# A nanobody against a Streptomyces primase/polymerase domain protein

The starting design was a nanobody with no reliably predicted position on its target, a Streptomyces protein containing a bifunctional DNA primase/polymerase N-terminal domain. All structures and outcomes here were predicted computationally, and none was tested by experiment.

Target sequence, possibly a single domain of the protein: MCDAPRQSEETLGVRPHNVPVNAPNSELNIEWIPDSGFQLRKAGVQFDAVRVDGDDGRRLADLMEAITGGEPGPVVTEASGRRGVYFLVPAGTTAGRAWPQGVTRLNATTGSVSYVPVPALTGRTWPLEWRYPPTCPGRFVHTLILLNAAFLLLG

Starting nanobody: EVQLQASGGGFVQPGGSLRLSCAASGYTSSLKSVGWFRQAPGKEREFVSAISWDESGDTYYADSVKGRFTISRDNSKNTVYLQMNSLRAEDTATYYCAPAYGLAITLSGDEYDYWGQGTQVTVSS

Co-folded model of the target and the binder:
Amino acid sequence: MCDAPRQSEETLGVRPHNVPVNAPNSELNIEWIPDSGFQLRKAGVQFDAVRVDGDDGRRLADLMEAITGGEPGPVVTEASGRRGVYFLVPAGTTAGRAWPQGVTRLNATTGSVSYVPVPALTGRTWPLEWRYPPTCPGRFVHTLILLNAAFLLLG
Amino acid sequence: EVQLQASGGGFVQPGGSLRLSCAASGYTSSLKSVGWFRQAPGKEREFVSAISWDESGDTYYADSVKGRFTISRDNSKNTVYLQMNSLRAEDTATYYCAPAYGLAITLSGDEYDYWGQGTQVTVSS
């Protein structure tokens, strides 16, 4: 993990007040995740996204879980419409590469910008949910692993 | 290329109602869905509602407006409507409409040109 577990230790019982229960995002300190519902986040800032719709996207997420030993990085699913699966990758890493058909890149390029829907970690976020929530700030899906997996599955 | 123009904003008292329109022109056959977004001064632009342009007609709402706002479309006029009921001071913002694909958006051109002027909704007594 990016941080060792830090307990708010009640060492010696000197903590003078009940600390409010942390909102889920406050434990991770991830600024681009909303506190509730979902929000659009501009691609090319913290992350880009790779979207694959429907069952293909879900099979790609399964393959990424298998390849990465259970830690594929942050992945969002959309339950309605075209049922997109969004793989969040480091900003700037989807450009300049060939991707198989069936992949939509959400990034920032000259003359184009994308906005990626991002749900909160808890509460009602329909139609979005985290299939694999982020486990620490700055850790994203590995772009080259994803690219290779996408070609294996869709190519 | 499709062009979207938001209109119908105005001044309304709390608890009142207002209906916004988003008129589509140009290459409307390429339009996949339409989303409504809003931005209050000093705050980030947030999602409000979206509707699919295809036969599914799926609708989406932010939690903050669910039950109060209704999105609909009129295919004969290439127009999407946002019916806003039970308006609150917190709904005060400039409202924008934009083409969407599911809930994701990809826009061409400069960021400021993407959103256009929007339409102002002011809820105040």

Residues are numbered sequentially along each chain, without an antibody numbering scheme. All swaps were in the binder, each made on the current lead, which at first was the starting design.

## 1. I105Q/G109P

Two CDR3 residues with no established contacts, Ile105 and Gly109, became glutamine and proline. The design came out behind the start in the prediction. It had no dependable pose either, so contacts could not explain the loss.

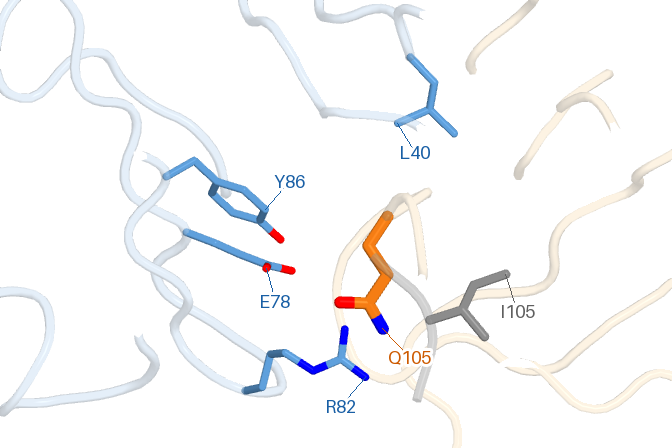
I105Q is shown near target Leu40, Glu78, Arg82 and Tyr86 (blue), with the old binder laid onto the new pose, the old side chain gray and the new one orange. Each close-up shows one of several predicted models, with close polar atoms joined by dashes; the discussion ignores those that don't recur across predictions.

## 2. L103W/Y114S

In CDR3, Leu103 grew to tryptophan and Tyr114 shrank to serine; neither had a known partner. The predicted effect was negative, and the binder's placement remained uncertain.

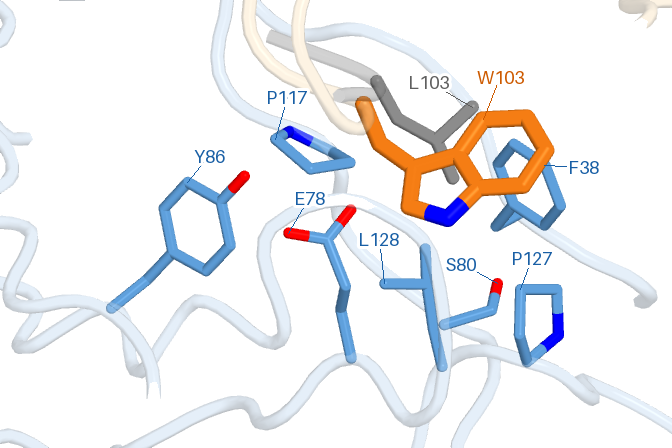
L103W is shown with target residues including Phe38, Glu78, Pro117 and Pro127.

## 3. A104L/G109N

Ala104 and Gly109, small CDR3 residues without defined contacts, gave way to leucine and asparagine. The prediction put this design behind the start, with no trustworthy pose to suggest why.

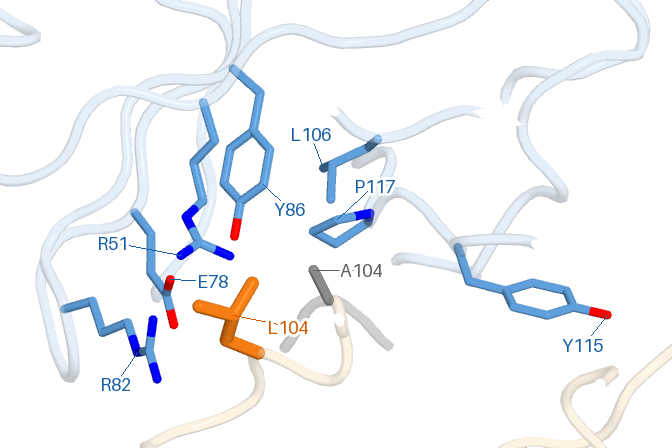
A104L appears near target Arg51, Tyr86, Leu106 and Tyr115.

## 4. Y101A/L107F

This design removed an aromatic ring at Tyr101 and added one at Leu107, two CDR3 residues with unknown partners. It came out about level in the prediction and still lacked a settled pose. The start remained the current lead.

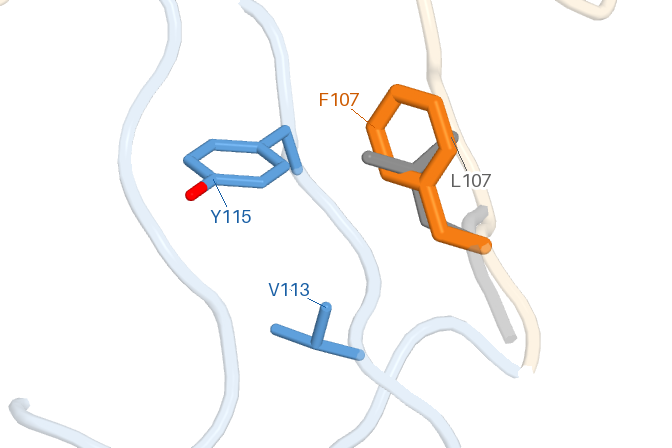
L107F is shown beside target Val113 and Tyr115.

## 5. A104P

Ala104, still without assigned contacts, became proline. The predicted effect was negative. Proline may have restricted the loop unfavorably, but there was no reliable pose to support that inference.

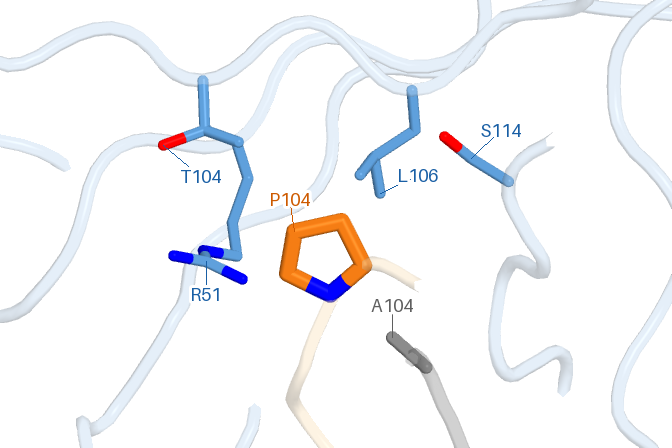
A104P appears with target Arg51, Thr104, Leu106 and Ser114, the old binder laid onto the new pose.

## 6. L103F/L107M

Leu103 and Leu107, neither with a defined place on the target, became phenylalanine and methionine. The design came out ahead in the prediction and became the current lead.

A credible pose now emerged. Binder Phe103 nestled against target Phe38, Glu78, Pro117, Pro127 and Leu128, and its backbone hydrogen-bonded to that glutamate. Binder Met107 lay against target Ser112 and Val113, pairing backbones with the valine. A phenyl ring plausibly suited the largely nonpolar, proline-lined patch, although neither swap was tested alone.

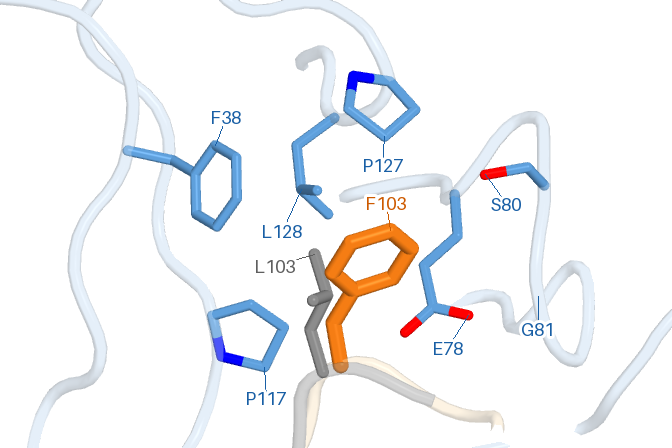
L103F is shown among target Phe38, Glu78, Pro117, Pro127 and Leu128.

## 7. F103W/M107L

Binder Phe103, in the patch around target Pro117, became tryptophan, while Met107, beside target Ser112 and Val113, reverted to leucine. The design fell behind the current lead in the prediction, and the pose became uncertain again. Tryptophan may have been too bulky, but losing methionine could also have mattered.

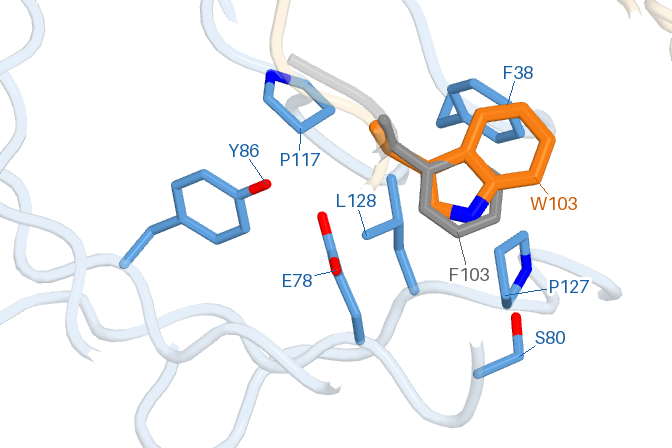
F103W appears with target Phe38, Glu78, Pro117 and Pro127.

## 8. G102D/I105P

Binder Gly102, which grazed target Glu78 and Arg82, became aspartate. Binder Ile105, which touched target Leu40 and paired backbones with target Tyr115, became proline. The predicted effect was strongly negative, and no clear pose survived. Proline lacks an amide hydrogen and may have broken the pairing; aspartate may have been repelled by target Glu78.

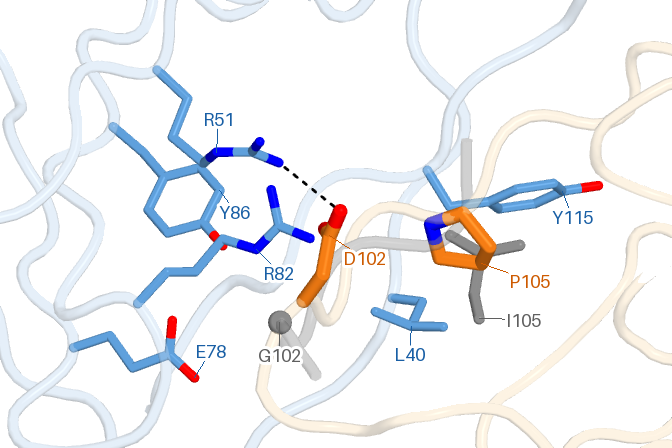
I105P and G102D are shown with target Leu40, Glu78, Arg82 and Tyr115.

## 9. A104M/M107Q

Methionine replaced binder Ala104, which rested on target Tyr86 and Leu106, and glutamine replaced binder Met107, next to target Ser112 and Val113. This design came out far behind in the prediction and could not be placed reliably. Crowding at 104 or added polarity at 107 could have been responsible.

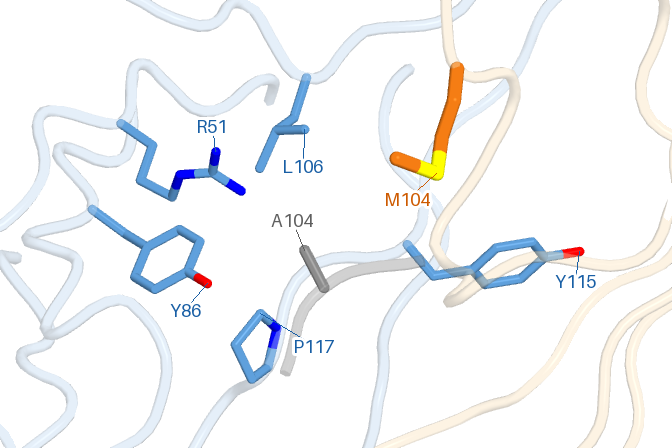
A104M appears near target Arg51, Tyr86 and Leu106, the variant laid onto the earlier design's pose.

## 10. I105L

Binder Ile105, in contact with target Leu40 and Tyr115, became its isomer leucine. The predicted effect was positive, making this the current lead.

Leucine kept the packing and backbone bond with target Tyr115, and the pose shifted. In the binder framework, Glu44 gained a salt bridge to target Arg41 and Phe47 met target Phe38, while the backbone of binder Tyr101 bonded to target Arg51. Binder Tyr60 left target Leu40 and Tyr115, and binder Met107 left target Ser112. Moving the side-chain branch away from the backbone may have let the whole nanobody seat better.

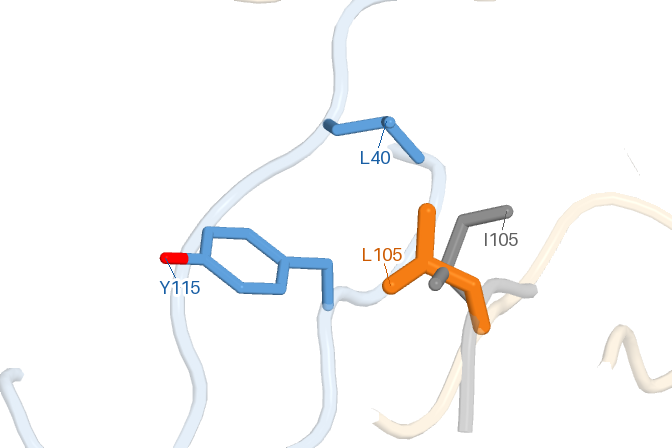
I105L is shown beside target Leu40 and Tyr115.

## 11. E55G/T106I

Glu55 in CDR2, salt-bridged to target Arg82, became glycine, and Thr106 in CDR3, hydrogen-bonded to target Ser114, became isoleucine. The prediction placed the design far behind, without a dependable pose. Neither new residue could supply the old side chain's polar interaction, a likely cost that could not be divided between them.

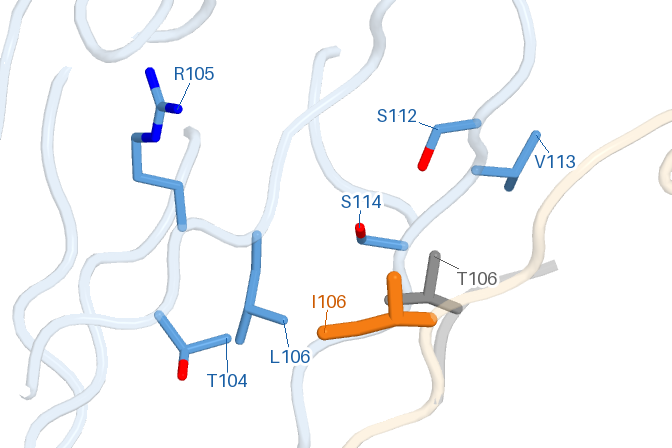
T106I appears with target Thr104, Arg105, Leu106 and Ser114.

## 12. A104W/M107I

Binder Ala104, against target Tyr86 and Leu106, became tryptophan; binder Met107, against target Val113 and Tyr115, became isoleucine. The predicted effect was large and negative.

Tryptophan additionally reached target Arg51 and Thr104, and isoleucine kept the backbone bond to target Val113. However, binder Tyr101 lost its backbone bonds to target Arg51 and Tyr86 and its contact with target Thr104. The large ring probably gained its contacts by displacing that neighbor, though isoleucine may have contributed to the loss.

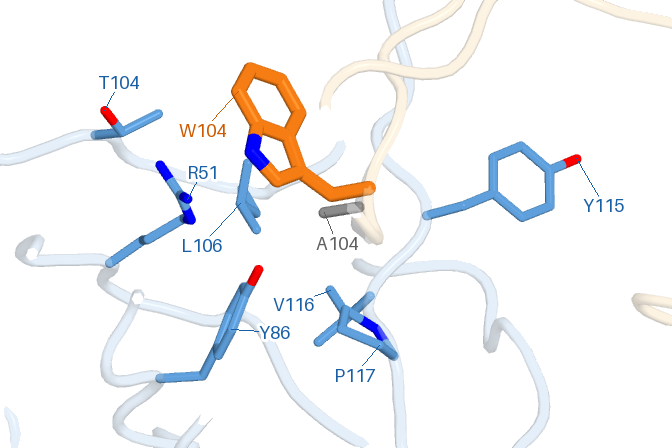
A104W is shown among target Arg51, Tyr86, Thr104 and Leu106.

## 13. Y101M

Methionine replaced binder Tyr101, which leaned on target Thr104 and bonded through its backbone to target Arg51 and Tyr86. The design came out far behind in the prediction.

Methionine touched target Arg51 and Thr104 and kept the bond to the arginine. The bond to target Tyr86 disappeared, however, and binder Glu111 left target Val113. These modest changes did not readily explain so large a drop.

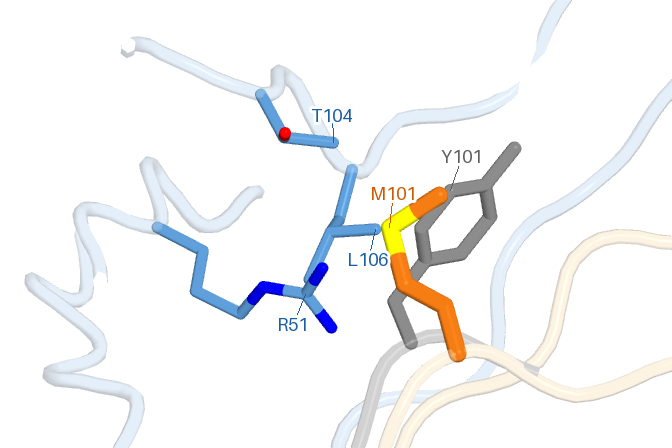
Y101M appears with target Arg51, Thr104 and Leu106.

## 14. S52D/T106R

Ser52 in CDR2, which had no persistent contact, became aspartate, and binder Thr106, bonded to target Ser114, became arginine. The predicted effect was strongly positive, and this design replaced design 10 as the current lead.

Binder Asp52 formed a salt bridge with target Arg82. Binder Arg106 retained a hydrogen bond to target Ser114 and added one to the backbone of target Arg105. Together, the complementary charge and the longer hydrogen-bond donor apparently outweighed binder Glu111 losing its contacts with target Lys42, Val113 and Tyr115.

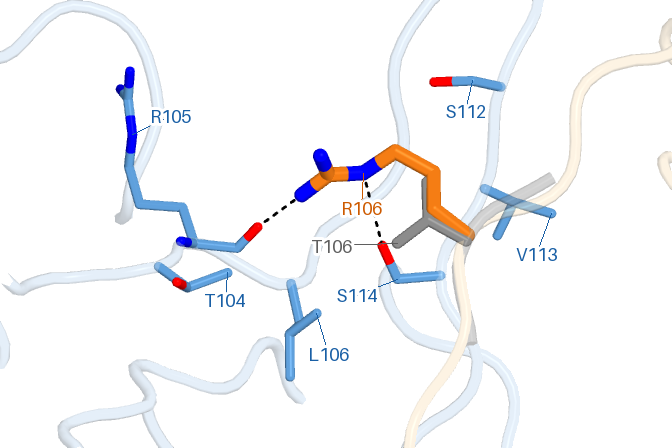
T106R is shown near target Arg105, Ser112, Val113 and Ser114.

## 15. S56R/Y101M

Ser56 in CDR2, which only brushed target Arg82, became arginine. Binder Tyr101, in contact with target Arg51, Tyr86 and Thr104, became methionine. The pair came out ahead in the prediction and was carried forward as the current lead.

Binder Arg56 lay against target Arg82 despite their like charges, and binder Asp58 gained a salt bridge to the same residue. Binder Met101 kept the backbone bond to target Arg51 and touched target Leu106, while binder Asp63 met target Arg124. Nearby acidic groups may have offset the repulsion between the arginines. Since Y101M alone had been strongly unfavorable, its effect probably depended on, or was outweighed by, the other changes.

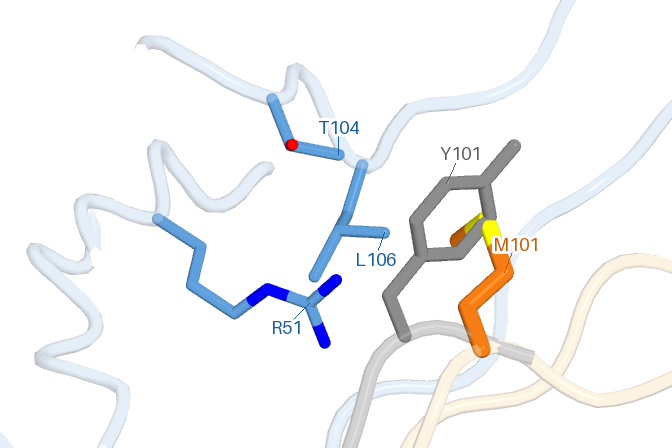
Y101M is shown beside target Arg51, Thr104 and Leu106.

## 16. D52E/F103L

Binder Asp52, salt-bridged to target Arg82, lengthened to glutamate, and binder Phe103, against target Glu78, Pro117 and Pro127, reverted to leucine. The design landed far behind the current lead in the prediction.

Glutamate kept the bridge and leucine still occupied the patch. Binder Tyr60 gained contacts with target Ser80 and Gly81, but binder Arg56 and Asp58 lost theirs with target Arg82. The longer acid may have disturbed that cluster, or leucine may have filled the patch less well than a ring.

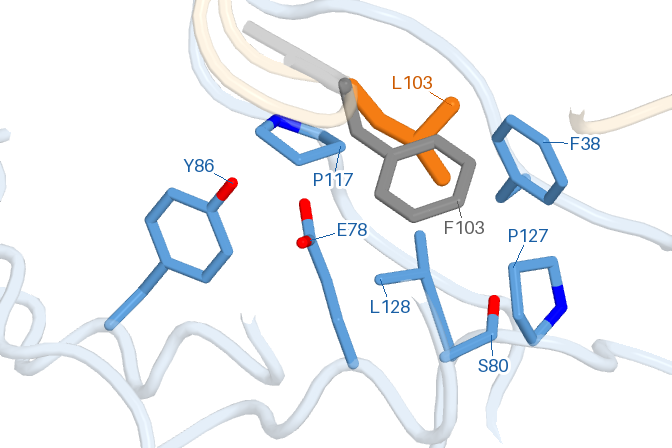
F103L appears among target Phe38, Glu78, Pro117, Pro127 and Leu128.

## What the predictions favor

Design 15 was the best overall, far ahead of the start and with a confidently predicted interface. It carried S52D/S56R/Y101M/L103F/I105L/T106R/L107M.

Final nanobody: EVQLQASGGGFVQPGGSLRLSCAASGYTSSLKSVGWFRQAPGKEREFVSAIDWDERGDTYYADSVKGRFTISRDNSKNTVYLQMNSLRAEDTATYYCAPAMGFALRMSGDEYDYWGQGTQVTVSS

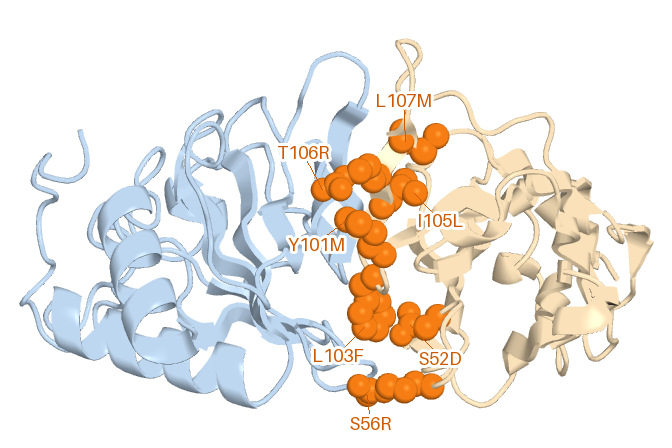
The final complex is shown with the target pale blue, the binder pale orange and side chains that differ from the start as orange spheres.

The predictions favor a CDR3 that runs alongside a target strand, with binder residues 105, 107 and 109 pairing backbones with target Tyr115, Val113 and Gly111. The preferred loop has phenylalanine at 103 for the proline-lined patch, a small alanine at 104, leucine at 105, a long hydrogen-bond donor at 106 and flexible, nonpolar methionine at 107. Of the retained swaps, only I105L showed a benefit on its own.

They also favor acidic CDR2 side chains around target Arg82, supplied by binder Asp52, Asp54 and Asp58, with Arg56 accommodated beside them. The framework extends the modelled interface: its Phe37 and Phe47 cover target Leu40 and Phe38, and its Glu44 and Asp63 pair with target Arg41 and Arg124.

The designs that fell behind argue against proline in the binder's pairing segment, bulk at 104, tryptophan at 103 and removing the polar side chains at 55 and 106 together, although most of that evidence came from paired swaps. At binder position 101, the predictions favor keeping the backbone bond to target Arg51 and judging the side chain afresh in each background.